Study questions: nanobody substitutions against a decarboxylase-like protein

How does a small binder hold a surface that is partly greasy and partly charged? On this target, the greasy residues L22, M26, V29, V85 and V126 lie among the positive R33, R80, K84, R91 and K92 and the negative E125, E130 and D132. Each binder side chain must therefore suit its own neighbors.

The target is a carboxymuconolactone decarboxylase-like domain-containing protein from Alphaproteobacteria, and the binder is a nanobody. Both the complexes and the rankings are computed, each variant being judged on its modelled interface with the target; nothing is measured. Numbering simply counts along each chain shown.

Target sequence: MSKTASYSDDAYTRGKELSEALNPGMEDVLSARYDALVPGLSRTIVDVAYGQFYGRGGVDDKTRLLATVAALTAMGGQTRPQLKVNIASARKSGASREEVCEIIFQMALYGGMPSMINAMNAALEVFEAEEDAL

Starting nanobody sequence: DVQLVESGGGVVQPGGSLRLSCVASGYLSDFLFIGWYRQAPGKEREKVAHILIPGYAFYADSAKGRFTISRDESKNTVYLQMNSLRPEDTAAYYCRAQDLDTSEDYWGQGTLVTVSS

Predicted starting complex, target first:
Amino acid sequence: MSKTASYSDDAYTRGKELSEALNPGMEDVLSARYDALVPGLSRTIVDVAYGQFYGRGGVDDKTRLLATVAALTAMGGQTRPQLKVNIASARKSGASREEVCEIIFQMALYGGMPSMINAMNAALEVFEAEEDAL
Amino acid sequence: DVQLVESGGGVVQPGGSLRLSCVASGYLSDFLFIGWYRQAPGKEREKVAHILIPGYAFYADSAKGRFTISRDESKNTVYLQMNSLRPEDTAAYYCRAQDLDTSEDYWGQGTLVTVSS
């Protein structure tokens, strides 16, 4: 079955549904901040990242989000906003705090201890924000 | 540099409604969370409700079922809809946000809500 046929027509629609479920309002924020600098940036992210990558359905959202946290950790753990967004999204998708911390910890083997600590600090801030909720 | 400006407070009778607004000087997506706290005279400041990125809401027990927090990304505004107000809800209401990158806290100056007959 060719994926390119559904790719051209359904990717944006699928991407929009998924991005609104995981990160409500994201396209409007990206458009307001960046579309004047790079025409089409916000739509491309929804279409490509959400519709064509995340929306493939090969893994569930929890698994994909934990893998994303692992990748950002191993790359250096320095993209704190993206780390926090993805940690919070993994939590919303059912990952426990223990699962998040274990994934981050094991990335020390691949990205080093400083990288792991950077990501662990980002996780602590998300957890503190969850506790401030109650 | 971040400024949070609350509005919408006032005097209402028990059972009434108010909607508070908190306008941020930057994008709401720059915050890990943004939400509402209140402080009644002689009491400690307490959390009422907040929205954590990626956009899910949490409520204190005293607010559940009566208050609704929401946001409008296009206006950089967070709202607190307060229904079925009680005299115990009388307080100064403060907006608070934490920067997603630096973790710096920001507070508004507050808006007063008085519930009395």

Each step tests its substitutions on the parent, the best design so far. Try to guess each outcome before reading on.

Step 1. The starting design is the parent. What happens when Y56R, in CDR2, is combined with D101S, in CDR3? Result: the variant ranks far lower, and the parent stays. In the parent, Y56 packs against the target's K92, while D101 makes a backbone hydrogen bond to R80 and rests on P81. The model finds no reliable placement for the variant, so its new contacts cannot be read. One plausible reason is charge: R56 would bring a positive group towards the positive K92.

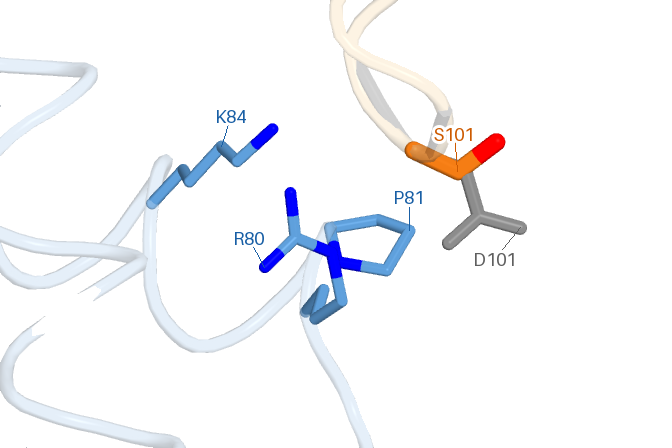
D101S laid onto the earlier design's pose, with target residues R80, P81 and K84; in close-ups the old side chain is gray, the new one orange and the target blue. Throughout, dashed lines are the polar contacts of just the one model drawn; the text counts only contacts that most of the models share.

Step 2. How does the parent respond to D99Y and L100W, neighbors in CDR3? Result: this is a far poorer predicted binder, and neither substitution is kept. D99 only grazes the target's K84, but L100 packs on P81 and K84 and adds a backbone hydrogen bond to K84. With both changes, the predicted pose is too uncertain to interpret. Two large aromatic rings side by side may simply be too bulky here, though the pair cannot be separated.

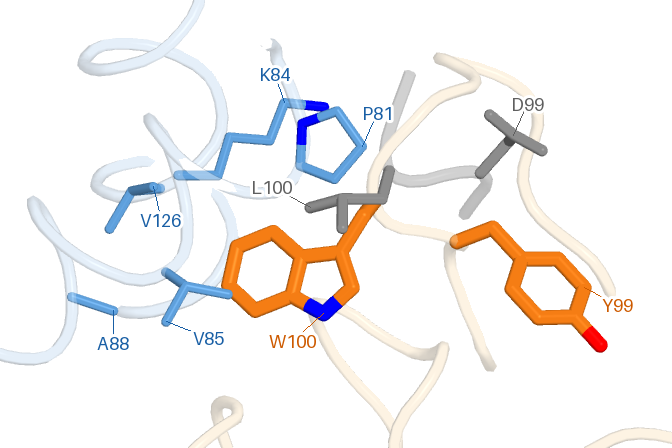
L100W and D99Y, with target residues P81, K84, V85, A88 and V126.

Step 3. What if L32E, in CDR1, is joined by H50N, in CDR2? Result: the variant ranks lower, so the parent is unchanged. L32 packs on the target's E125, V126 and A129; E32 keeps A129 and gains a salt bridge with K84, but sits near the like-charged E125. The H50 side chain's hydrogen bond to the backbone of A129 is lost, as N50 only brushes D132 and A133. Elsewhere, D101 gains a salt bridge with R80. The new ion pairs probably do not repay the loss of a greasy side chain at 32.

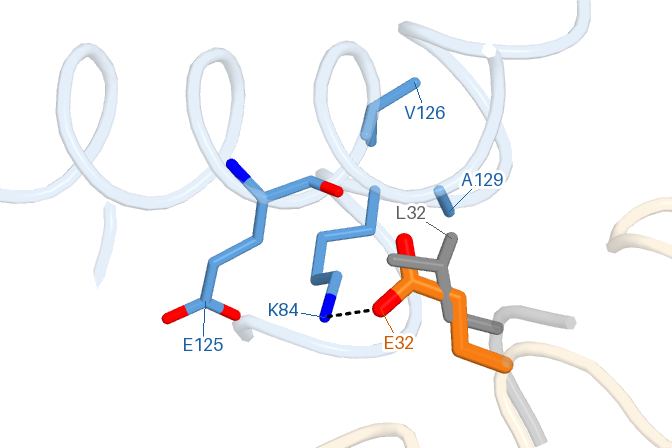
L32E, with target residues K84, E125, V126 and A129.

Step 4. Can P54V and Y56W, both in CDR2, improve the parent? Result: yes, the pair is a better predicted binder and becomes the new parent. P54 packs on the target's L22, N23 and A88; V54 keeps only A88 but makes a backbone hydrogen bond to K92. Y56 meets K92 alone, whereas W56 spreads over R91, K92 and E130. Tryptophan's larger aromatic surface likely suits this stretch, although the two changes are not tested apart.

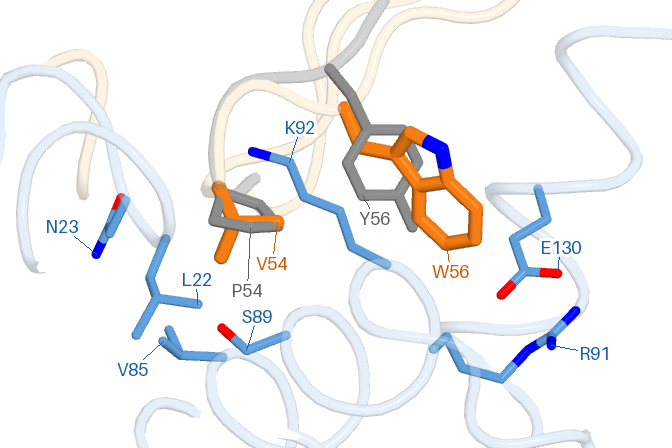
P54V and Y56W, with target residues L22, N23, V85, S89, R91, K92 and E130.

Step 5. In CDR1, does the new parent tolerate D30F together with L32R? Result: no, the variant ranks far lower and is dropped. D30 forms a salt bridge with the target's R33, and L32 packs on K84, E125, V126 and A129. No trustworthy pose emerges for F30 or R32. As with E32 earlier, a charged side chain is probably a poor match for the greasy V126 and A129, but the loss of D30 may matter as well.

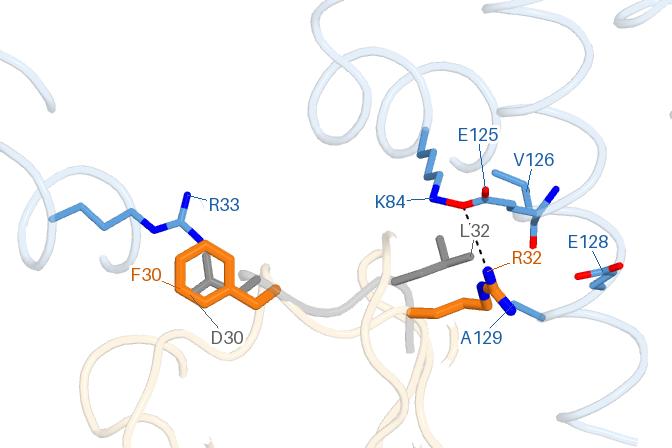
L32R and D30F, with target residues R33, K84, E125, V126, E128 and A129.

Step 6. What follows from I53V, in CDR2, and R96K, in CDR3? Result: the pair ranks higher, and both substitutions are carried forward. I53 packs on the target's V85, while V53 makes only slight contact with N23 and V85. R96 has a salt bridge with D132; K96 merely grazes L134. Y37 now packs on L134 and V54 on V85, but S29, F58 and R71 each lose a contact. On balance the contacts do not explain the gain.

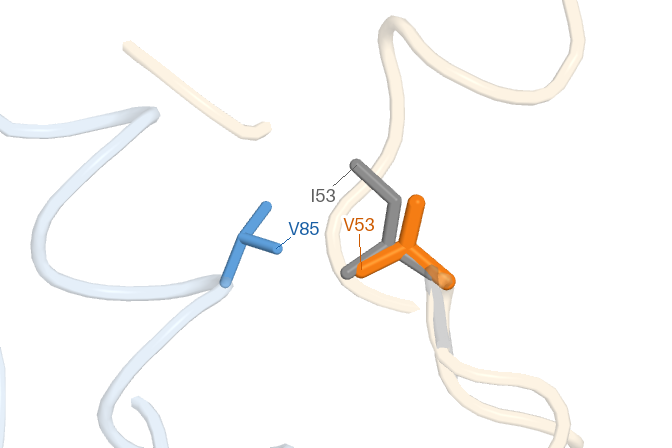
I53V, with target residue V85.

Step 7. Do S29F and F33Y, both in CDR1, help the parent? Result: the variant ranks level with it, so the parent stays. S29 touches the target's V29, and F29 extends that packing to N23 and M26. Y33 rests on A129 just as F33 does, and the binder's Y27 gains V29. The added aromatic surface apparently brings no net advantage in this pairing.

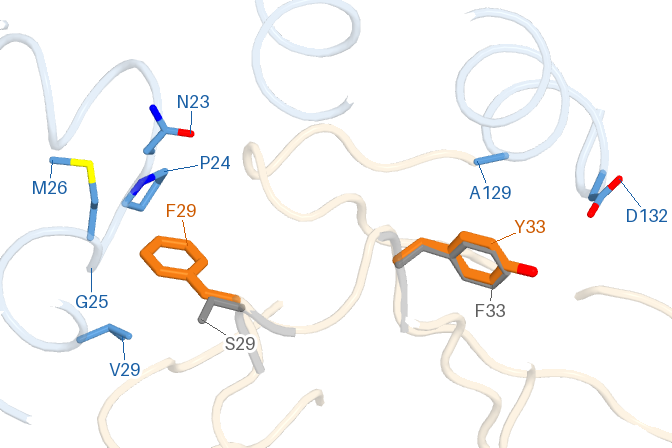
S29F and F33Y, with target residues N23, P24, G25, M26, V29, A129 and D132.

Step 8. What does L32R do when paired with V54T in CDR2? Result: it gives a far poorer predicted binder, and the parent holds. L32 packs on the target's K84, V126 and A129; V54 packs on V85, A88 and S89 and has its backbone hydrogen bond to K92. The variant's placement is unresolved. R32 now features in two large losses with different partners, which points to its charge as a likely problem, while T54 cannot be judged alone.

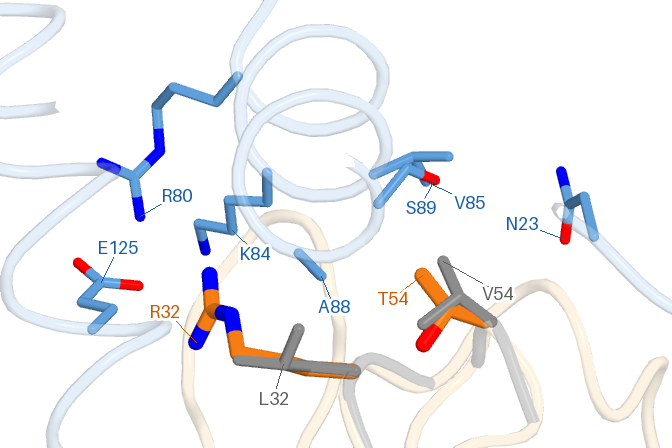
V54T and L32R laid onto the earlier design's pose, with target residues N23, R80, K84, V85, A88, S89 and E125.

Step 9. Would a much larger side chain serve at 54, as V54W, alongside S103N in CDR3? Result: the pair ranks far lower and is rejected. W54 keeps the backbone hydrogen bond to the target's K92, adds a hydrogen bond to N23 and packs on N23, M26 and V85, but leaves A88 and S89. N103 retains the hydrogen bonds of S103 to K84 and E125. So rich a set of contacts does not explain so large a drop.

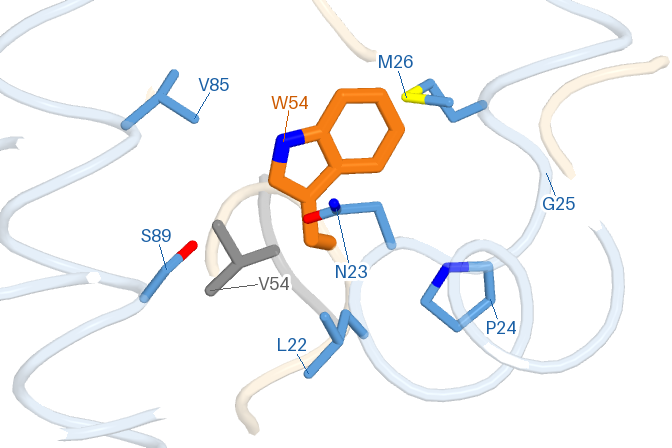
V54W, with target residues L22, N23, P24, G25, M26, V85 and S89.

Step 10. What about a small polar residue at 54, as V54S, with S29M in CDR1? Result: the variant is a far poorer predicted binder, and the parent remains. V54 covers the target's V85, A88 and S89, while S29 touches V29. The model gives no dependable view of S54 or M29. Serine probably offers too little greasy surface for V85 and A88, but M29 may share the blame.

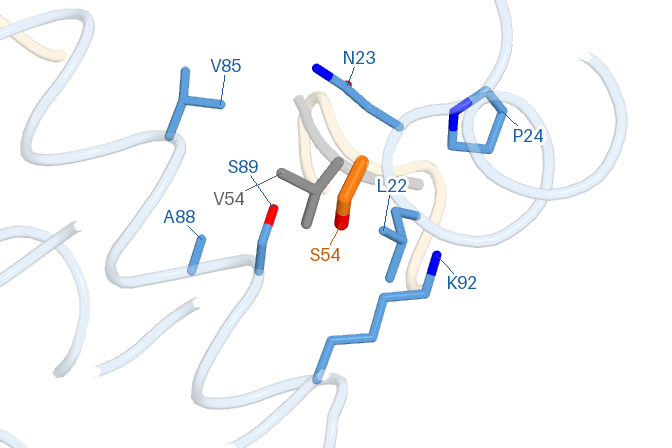
V54S laid onto the earlier design's pose, with target residues L22, N23, P24, V85, A88, S89 and K92.

Step 11. How does S29W fare with F58Y, in CDR2? Result: the pair ranks lower, and neither change is kept. W29 packs on the target's N23, M26 and V29, and Y58 keeps E130 while adding A133. Yet Y37 loses L134, V54 loses V85 and W56 loses E130. Tryptophan's bulk may cost more elsewhere than it gains locally, though Y58 could contribute.

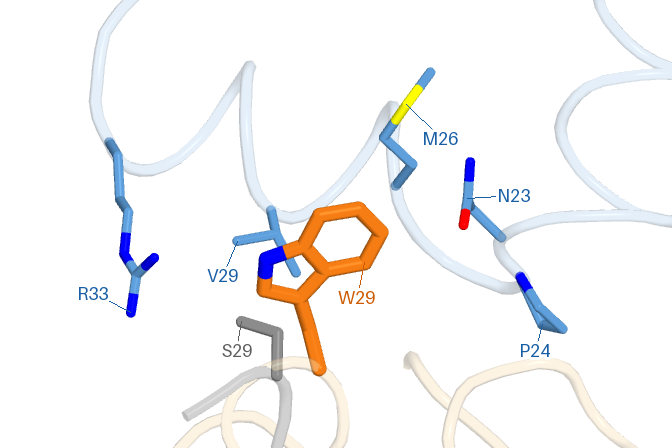
S29W, with target residues N23, P24, M26, V29 and R33.

Step 12. Is S29F any different when its partner is Q98N, in CDR3? Result: the variant and the parent rank about equally, so nothing is carried forward. F29 again reaches the target's N23, M26 and V29. Neither Q98 nor N98 holds a steady contact with the target, so a quiet result at 98 is unsurprising.

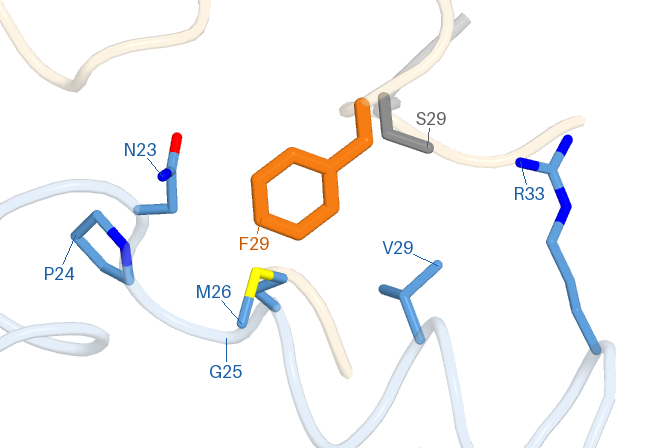
S29F, with target residues N23, P24, G25, M26, V29 and R33.

Step 13. And if S29F is paired with G55N, in CDR2? Result: this is a better predicted binder, and both substitutions join the parent. F29 packs on the target's N23, G25, M26 and V29, and Y27 gains V29. G55 only skims P24 and K92, whereas N55 makes a backbone hydrogen bond to K92. Because F29 brings no gain in two other pairings, N55 probably contributes, but it is never tested alone.

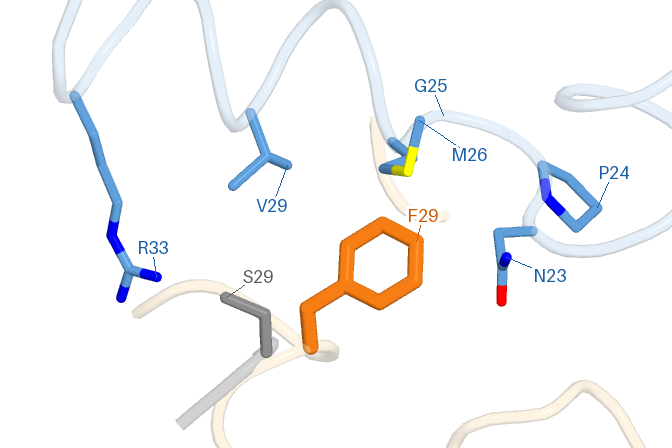
S29F, with target residues N23, P24, G25, M26, V29 and R33.

Step 14. Can CDR1 be trimmed with L32N and F33A? Result: the trimmed variant ranks lower, and the parent stays. L32 packs on the target's V126 and A129, but N32 only grazes E125 and A129. F33 packs on A129, and A33 has no lasting contact. D101 gains a backbone hydrogen bond to K84. Lost greasy surface is the likely cause, shared between two positions.

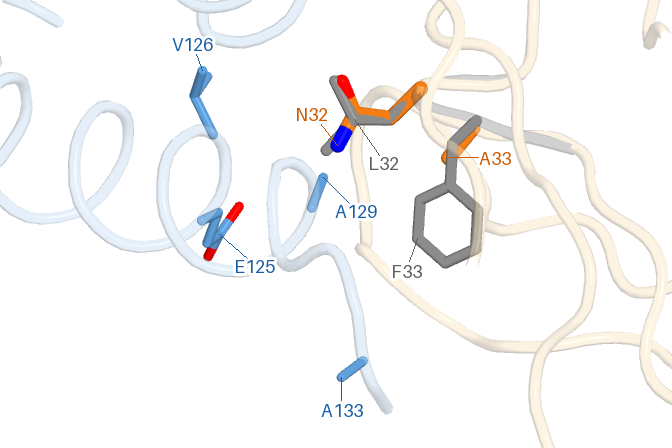
L32N and F33A, with target residues E125, V126, A129 and A133.

Step 15. In CDR3, what do Q98N and D101E do together? Result: the ranking hardly moves, and the parent is retained. N98, like Q98, lacks a steady target contact. E101 loses the backbone hydrogen bond of D101 to the target's R80 and only skims P81, while R45 gains L134. Keeping a negative charge near R80 may soften the loss.

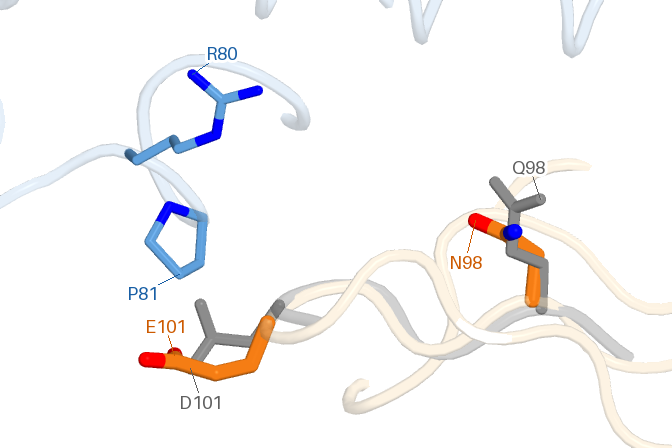
D101E and Q98N, with target residues R80 and P81.

Step 16. What if D30K, in CDR1, meets D101N, in CDR3? Result: the pair ranks far lower, leaving the parent in place. D30 has a salt bridge with the target's R33, but K30 finds no stable contact. N101 still packs on P81 without the backbone hydrogen bond to R80, and H50 gains packing on A129. Replacing negative charge with positive near R33 is a likely cause, though N101 may add to it.

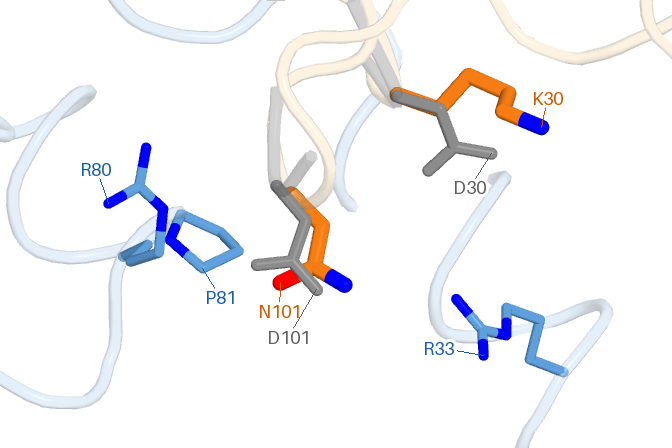
D101N and D30K, with target residues R33, R80 and P81.

The overall best is the parent formed at step 13, a far better predicted binder than the starting design. It carries S29F, I53V, P54V, G55N, Y56W and R96K.

Final nanobody sequence: DVQLVESGGGVVQPGGSLRLSCVASGYLFDFLFIGWYRQAPGKEREKVAHILVVNWAFYADSAKGRFTISRDESKNTVYLQMNSLRPEDTAAYYCKAQDLDTSEDYWGQGTLVTVSS

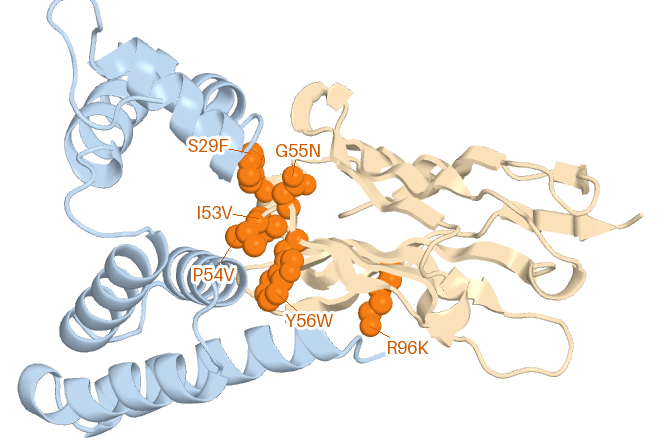
The whole final complex, with the target pale blue, the binder pale orange and the side chains that differ from the start shown as orange spheres.

What does this target want from a binder? The predictions favor a greasy side chain at 32, against V126 and A129: glutamate, arginine and asparagine all accompany losses there. Position 33 accepts phenylalanine or tyrosine, while alanine appears only in a losing pair. At 54, valine suits V85, A88 and S89; threonine, serine and tryptophan all fall in pairs that rank far lower. Tryptophan at 56 and asparagine at 55 belong to improved designs, near K92.

At 29, phenylalanine is acceptable and part of one gain, whereas tryptophan and methionine appear only in losses. Acids suit positions 30 and 101, close to R33 and R80; at 101, glutamate does about as well as aspartate, while serine and asparagine come with large losses. L100, H50 and S103 also hold contacts worth keeping, though the evidence on each is a single paired test. Avoid positive charge near R33 and K92, and charge of either sign at 32. Since every step changes two residues, these remain preferences of the model, to be tested one at a time.